# Mutations in a nanobody against a bacterial plasmid stabilization protein

Target, a bacterial plasmid stabilization protein: MTYAVQILPVAARAIRKLSPEAKRRVQAMIELLEDDPRPPAAKKLTARPEWRVRSGDYRLLYRIEDAVLTVTIVDAGHRREIYR

Starting nanobody (VHH), numbered sequentially along the chain: QVQLQESGGGLVQPGGSLRLSCAASGFFINSFEMNWVRQAPGEGREWVSSIEGDGDITYYADSVKGRFTIARDNVKNTLYLLMDSLKSDDTAVYYCARRLMSDGPDISTLKSWGQGTQVTVSS

Computed backbone of the complex, before any changes:
Amino acid sequence: MTYAVQILPVAARAIRKLSPEAKRRVQAMIELLEDDPRPPAAKKLTARPEWRVRSGDYRLLYRIEDAVLTVTIVDAGHRREIYR
Amino acid sequence: QVQLQESGGGLVQPGGSLRLSCAASGFFINSFEMNWVRQAPGEGREWVSSIEGDGDITYYADSVKGRFTIARDNVKNTLYLLMDSLKSDDTAVYYCARRLMSDGPDISTLKSWGQGTQVTVSS
């Protein structure tokens, strides 16, 4: 079952700042989520509706809406940003 | 699954007009940069136009500025190319493709290409 992806404006702005290589990694993560929104490497965050998936130094935060087969990307960036 | 399907091509006289459509499924076109690329007989693929995912910022190759307009309908999830003042040089197969974010006219990072629609401009 294939999920349609949409990207919130704040996440799109974060992705735009990434290097070309990082954008390719993010594109690959999005393609993975289109096939399987809950891959083994994904983590459901505690007390929040979001999930997180990582690739190298980068991560995506996203929401899953099974009723409409939609994944919404809510944030993207370097995983080291969380130390703040 | 992600799919793009072009349509609306045909035979038209010089100076004529066409509207190409690109129906998208499996993703929301307003979250990705959408692109038109064309390939003339015996040539490589040439970038034509792009529209950014969020907002209505558009870009055009110099060869089509003032004559072509890229547009999208987010309700129908469909990309359009409105072509006016067509010339024989515009004869090509026209493809749509998506990219996560704009990277200028470089087409090497474009993904999810459609099968194309033939536009022929001849008298």

All structures and binding outcomes described here are computational predictions; none is an experimental measurement.

## Design 1: G55T and K111R

The nanobody mutations G55T in CDR2 and K111R in CDR3 are together predicted to boost binding. T55 grazes target R16, whereas glycine makes no stable contact, and R111, like lysine, only brushes target Q27 and E31. Elsewhere, binder F32 gains packing against target I30, and binder D54 against target A12, so the benefit may be indirect. This design becomes the template, the sequence on which further mutations are made and against which they are compared.

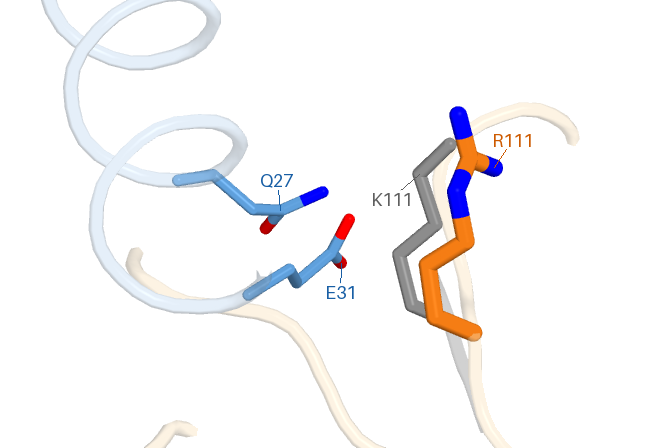
K111R beside target Q27 and E31, with the old side chain in gray, the new one in orange and target residues in blue. These views use one predicted model apiece and draw its polar contacts as dashes; the discussion ignores those that don't recur across predictions.

## Design 2: S31I and R111H

With S31I in CDR1 and R111H in CDR3, the modelled interface deteriorates sharply, and the nanobody cannot be placed reliably. In the template, S31 rests against target Q6 and I7 and hydrogen-bonds to the I7 backbone. Isoleucine is bulkier and lacks the hydroxyl, a plausible cause, although reduced positive charge near target E31 may contribute.

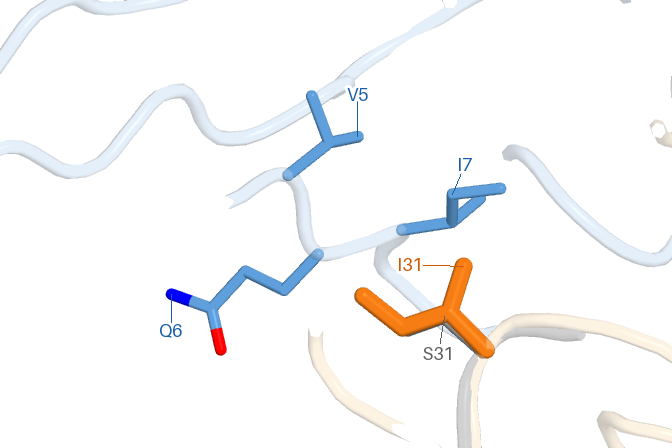
S31I, overlaid on the template's pose, with target V5, Q6 and I7.

## Design 3: F32I and L100Y

F32I in CDR1 and L100Y in CDR3 are predicted to destabilize the complex severely. Both original residues touch target I30, and L100 also covers target I15, V26 and Q27. A shorter side chain at 32 and a larger, more polar one at 100 may fit this mostly nonpolar patch poorly, but the variant's geometry is too uncertain to tell.

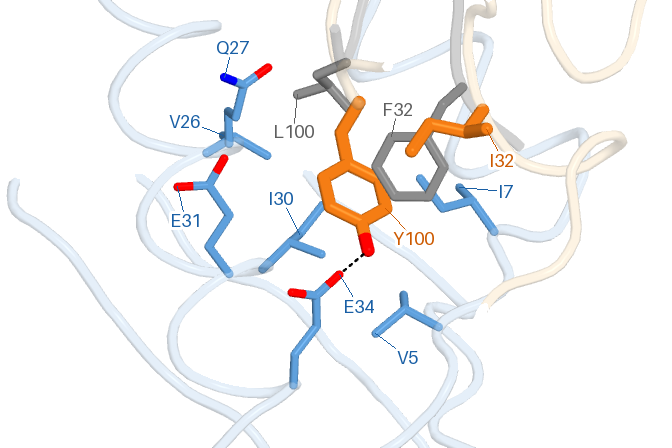
L100Y and F32I with target V5, I7, V26, Q27, I30, E31 and E34.

## Design 4: S31K and F32L

The CDR1 pair S31K and F32L is predicted to diminish binding greatly, leaving no dependable binding mode. Lysine puts a long, charged chain where serine bonds to the target I7 backbone, and leucine removes the ring lying on target I30. Either could be responsible.

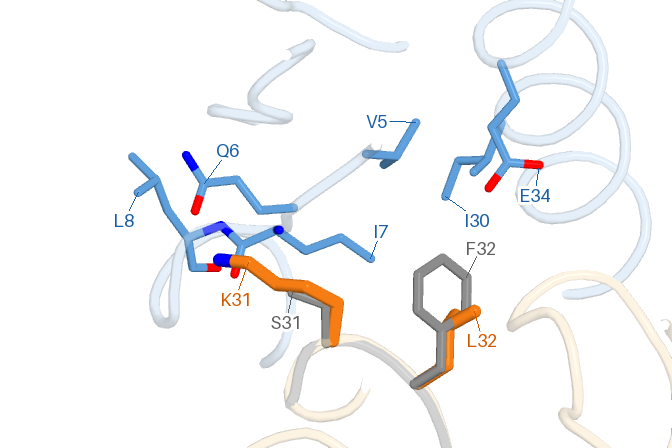
S31K and F32L, overlaid on the template's pose, with target V5 to L8, I30 and E34.

## Design 5: F27L and L100H

When F27L in CDR1 accompanies L100H, the modelled interface deteriorates drastically and its arrangement becomes uncertain. Binder F27 only skims target A4, V5 and E34, whereas L100 is well engaged with the target's helical surface. A polar histidine against target I15, V26 and I30 is therefore the likelier problem, though it is not tested alone.

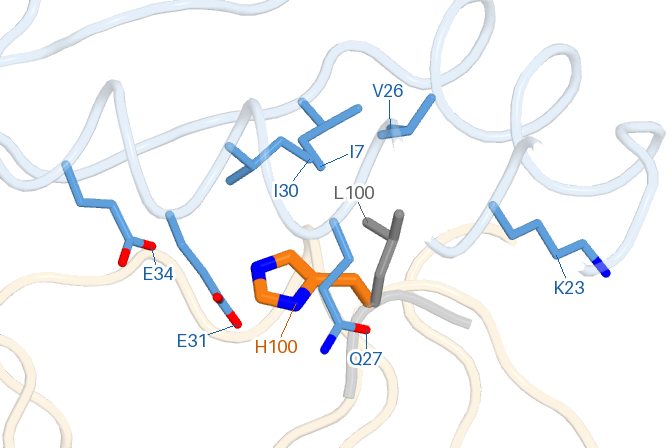
L100H with target I7, K23, V26, Q27, I30, E31 and E34.

## Design 6: F28W

F28W in CDR1 is predicted to diminish binding. Tryptophan keeps the main-chain hydrogen bond with target V5 and the packing against target A4 and Q6, but loses phenylalanine's packing against target V5 and T70. The larger ring apparently matches this strand surface less well.

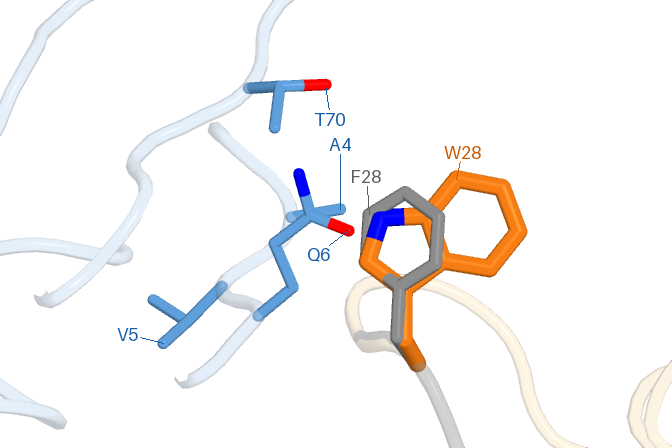
F28W with target A4, V5, Q6 and T70.

## Design 7: L100F

L100F is predicted to destabilize the complex. Phenylalanine preserves leucine's contacts with target I15, V26, Q27 and I30, including the backbone hydrogen bond to Q27, and also reaches target I7. The contacts do not explain the result; a rigid ring may simply fit less comfortably than leucine.

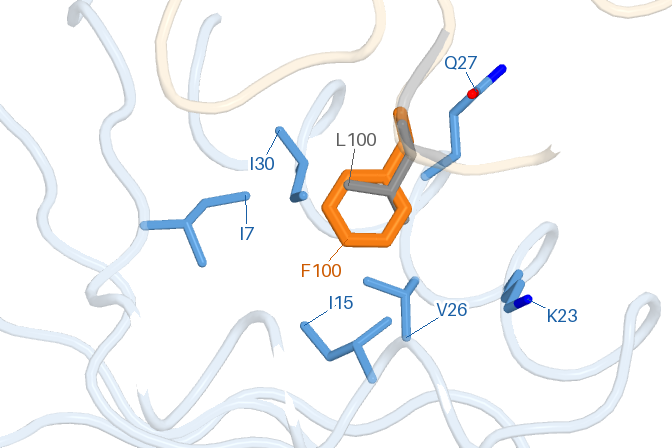
L100F with target I7, I15, K23, V26, Q27 and I30.

## Design 8: R99G and M101S

With R99G and M101S in CDR3, the modelled interface improves markedly. Glycine gives up arginine's glancing contact with target Q27. Serine loses methionine's packing against target A12 and I15, but stays against target K23 and adds a backbone hydrogen bond to it. Binder L100 gains target K23 while losing target I30 and its hydrogen bond to target Q27, and binder F32 gains target I7. Smaller residues may let the loop settle more favorably, and removing arginine may help near this basic surface. Both mutations enter the template.

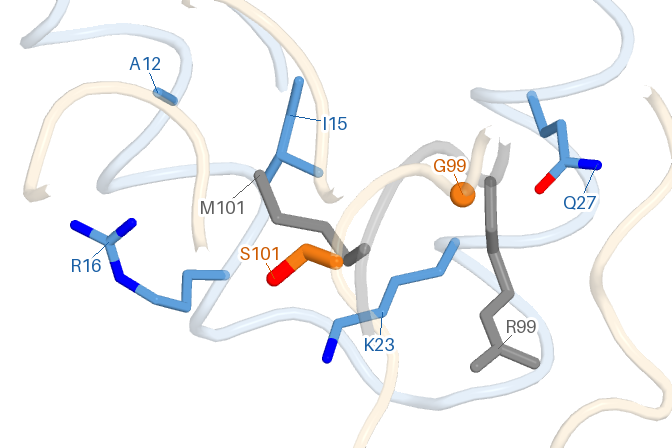
M101S and R99G with target A12, I15, R16, K23 and Q27.

## Design 9: S101N and R111E

S101N and R111E are predicted to diminish binding strongly, and no credible placement emerges. In the current template, R111 lies against target Q27 and forms a salt bridge with target E31. Glutamate would turn that attraction into repulsion, while asparagine might disturb the fit at target K23.

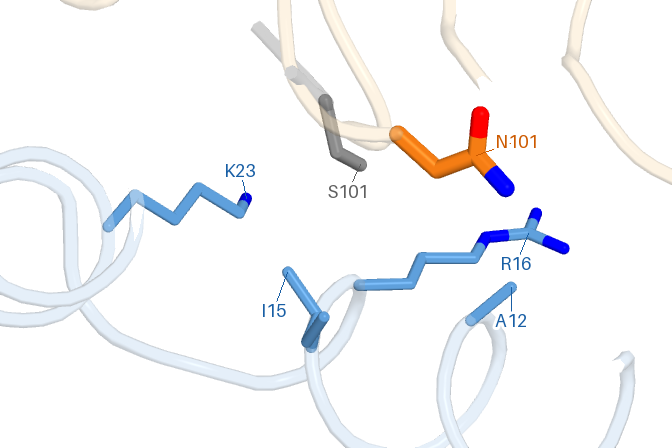
S101N with target A12, I15, R16 and K23.

## Design 10: F28Y and S31K

Combining F28Y with S31K is predicted to destabilize the complex greatly, leaving the new contacts undetermined. Both original residues hold the target strand from A4 to I7. Tyrosine adds a hydroxyl to a packed ring, and lysine removes serine's. The result resembles design 4, which casts suspicion on the shared S31K without isolating it.

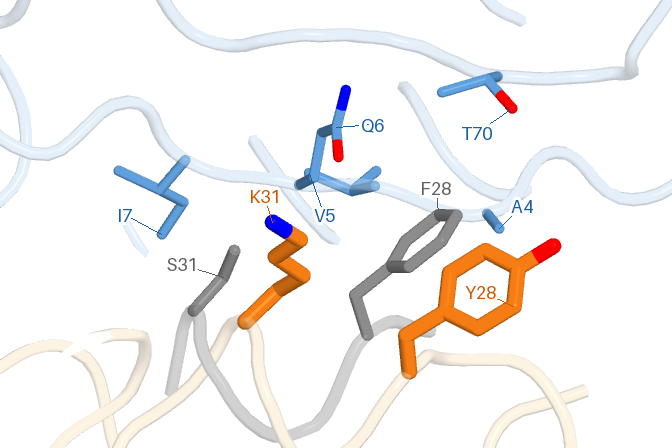
F28Y and S31K with target A4, V5, Q6, I7 and T70.

## Design 11: F28A and S31L

After F28A and S31L, the modelled interface deteriorates severely and has no well-defined geometry. Alanine removes the ring covering target A4, V5, Q6 and T70, and a leucine side chain cannot hydrogen-bond to target I7. Together they probably loosen the grip of CDR1 on the strand.

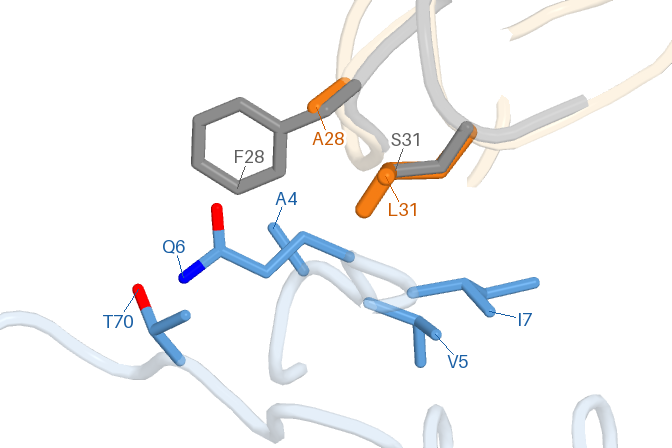
S31L and F28A, overlaid on the template's pose, with target A4 to I7 and T70.

## Design 12: T55D and L100M

T55D and L100M are predicted to diminish binding. Aspartate turns a marginal contact with target R16 into a salt bridge. Methionine retains target I15 and Q27 and picks up I30, but loses K23 and V26. The altered packing may outweigh the new charge pair, or the added acid may be unfavorable next to binder D54.

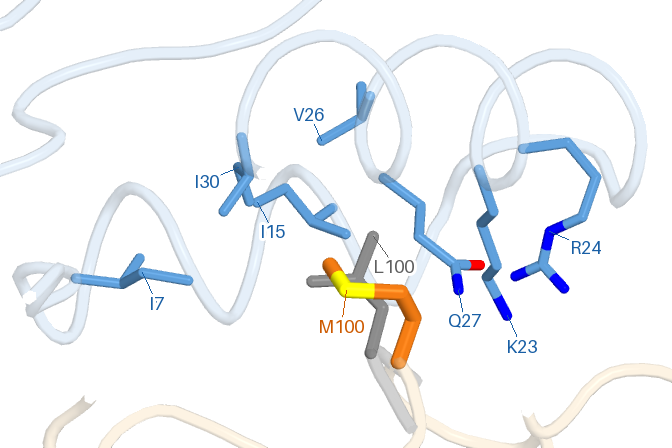
L100M with target I7, I15, K23, R24, V26, Q27 and I30.

## Design 13: G99R and R111K

G99R and R111K, both returns to the starting residue, are predicted to destabilize the complex substantially. R99 merely brushes target Q27, and K111 loses arginine's firm packing there and its salt bridge with target E31. Binder L100 regains target I30 and its hydrogen bond to Q27, and binder S102 adds a backbone hydrogen bond to target K23. These gains apparently cannot replace arginine's reach at 111, glycine's flexibility at 99, or both.

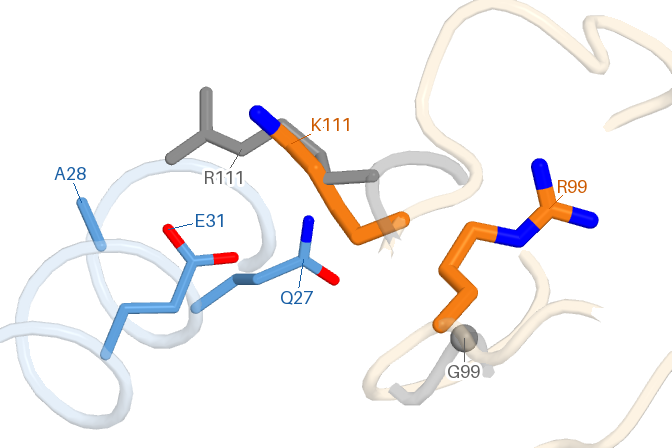
R111K and G99R with target Q27, A28 and E31.

## Design 14: S101M

With S101M alone, the modelled interface deteriorates. Methionine keeps the backbone hydrogen bond to target K23 but packs against target A12, I15 and R16 instead. Serine is thus preferred in this template despite covering less of the target, perhaps because a small side chain lets CDR3 sit better against K23.

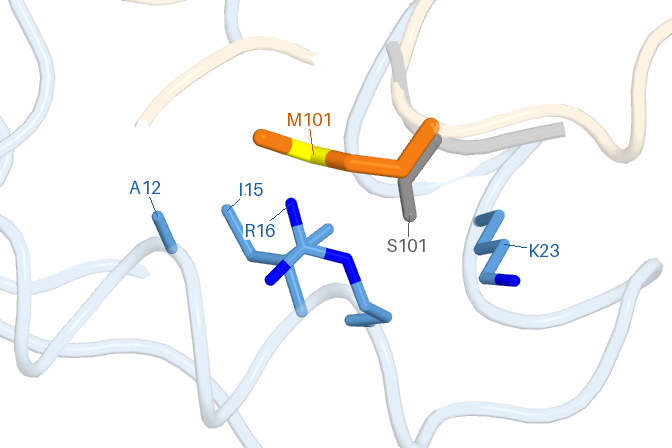
S101M with target A12, I15, R16 and K23.

## Design 15: D54E and R111G

D54E in CDR2 and R111G are predicted to diminish binding sharply. The longer glutamate moves onto target P9, abandoning target A12 and the salt bridge with R16. Glycine makes a backbone hydrogen bond to target Q27 but cannot pair with E31. New contacts from binder L100, S108 and T109 to target I30, R24 and P20, respectively, seem insufficient to offset the lost salt bridges.

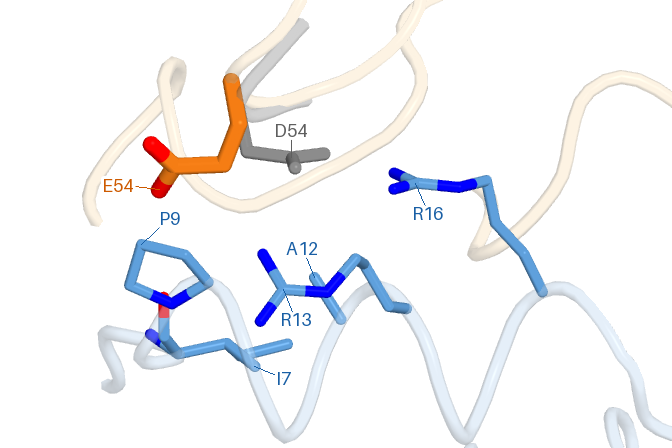
D54E with target I7, P9, A12, R13 and R16.

## Design 16: F28Y and S101R

F28Y together with S101R is predicted to destabilize the complex strongly. Tyrosine preserves the contacts with target A4 to Q6 but loses T70. Arginine keeps the backbone bond to target K23 yet presses a positive charge against target R16, while binder L100 shifts from target K23 to I30. Repulsion is a likely contributor, although its effect cannot be separated from tyrosine's.

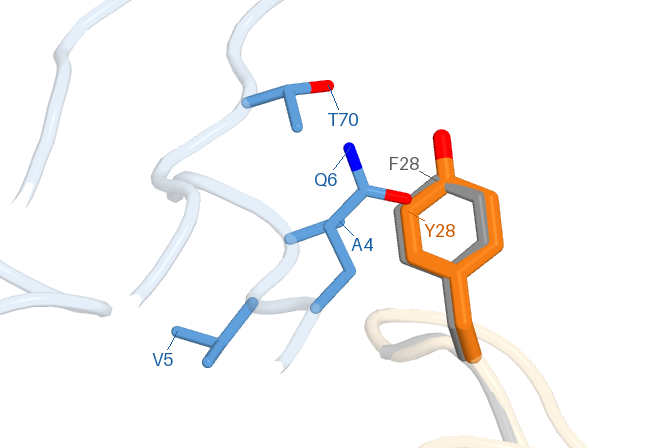
F28Y with target A4, V5, Q6 and T70.

## Design 17: I107T

I107T in CDR3 is predicted to stabilize the complex. Neither residue makes lasting contact with the target, but binder D103 gains a salt bridge with target R24. The smaller, more polar threonine presumably acts through the conformation of the loop. The mutation joins the template.

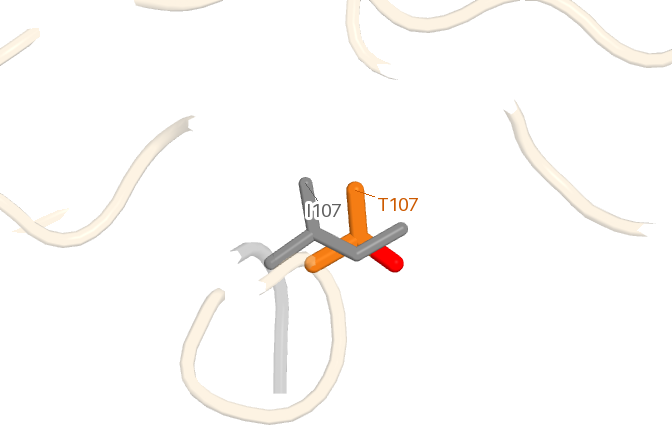
I107T, with no target residue near enough to be drawn.

## Design 18: F32A and T109H

With F32A in CDR1 and T109H in CDR3, the modelled interface deteriorates greatly, and the nanobody's position is unresolved. Template F32 spans target V5, I7 and I30, so alanine probably leaves a hydrophobic gap between strand and helix. Histidine may also disturb the backbone hydrogen bond between binder T109 and target Q27.

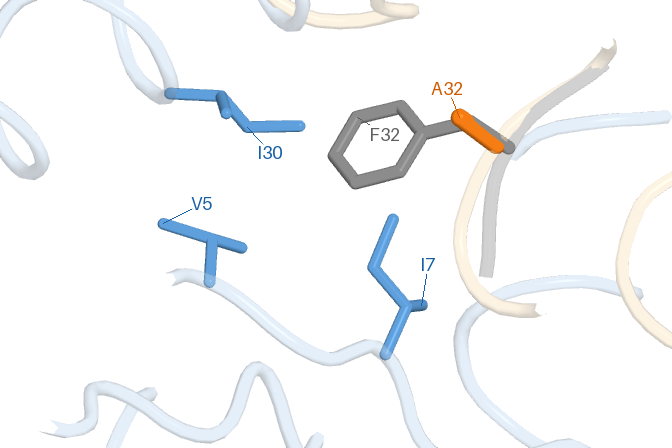
F32A, overlaid on the template's pose, with target V5, I7 and I30.

## Design 19: S101F and R111D

S101F and R111D are predicted to diminish binding considerably. Phenylalanine keeps target K23 and adds I15, but aspartate replaces the salt bridge to target E31 with a close approach of like charges. Binder F28 also loses target T70, and binder D103 its salt bridge with target R24. Repulsion at 111 and bulk at 101 may both contribute.

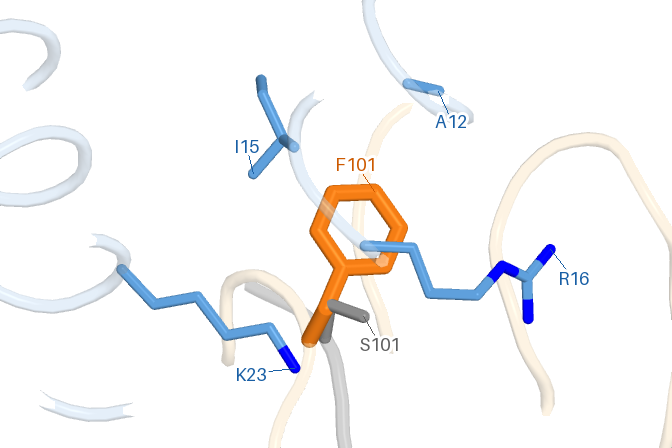
S101F with target A12, I15, R16 and K23.

## Final design: G55T, R99G, M101S, I107T and K111R

Design 17 is the best overall. Its interface is modelled with confidence, and its mutations together are predicted to boost binding greatly over the starting nanobody.

Final sequence: QVQLQESGGGLVQPGGSLRLSCAASGFFINSFEMNWVRQAPGEGREWVSSIEGDTDITYYADSVKGRFTIARDNVKNTLYLLMDSLKSDDTAVYYCARGLSSDGPDTSTLRSWGQGTQVTVSS

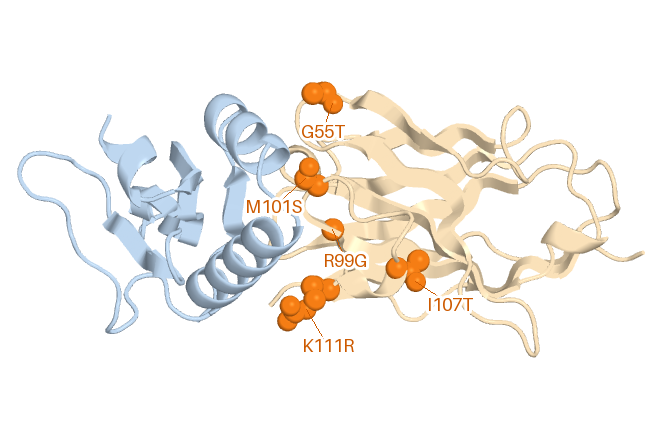
The final complex, with the target in pale blue, the binder in pale orange and side chains that differ from the start as orange spheres.

## What the predictions favor

Along the target strand from A4 to I7, the predictions favor the original CDR1: phenylalanine at 28 for packing beside a main-chain hydrogen bond, a small hydrogen-bonding serine at 31, and phenylalanine at 32 reaching across to target I30. The evidence for 31 and 32 comes only from paired mutations.

Against the target helices, they favor leucine at binder position 100, flanked by small residues, glycine at 99 and serine at 101, with threonine at 107 helping indirectly. Complementary charges surround this packing: binder D54, R98, D103 and R111 pair with target R16, E34, R24 and E31, respectively.

Single mutations argue against tryptophan at binder position 28, phenylalanine at 100 and methionine at 101. Paired mutations also suggest avoiding bulk at 31, loss of the ring at 32, polar rings at 100, positive charge near target R16 and negative charge near target E31. In these models, fit and charge matching appear to matter more than touching additional target residues.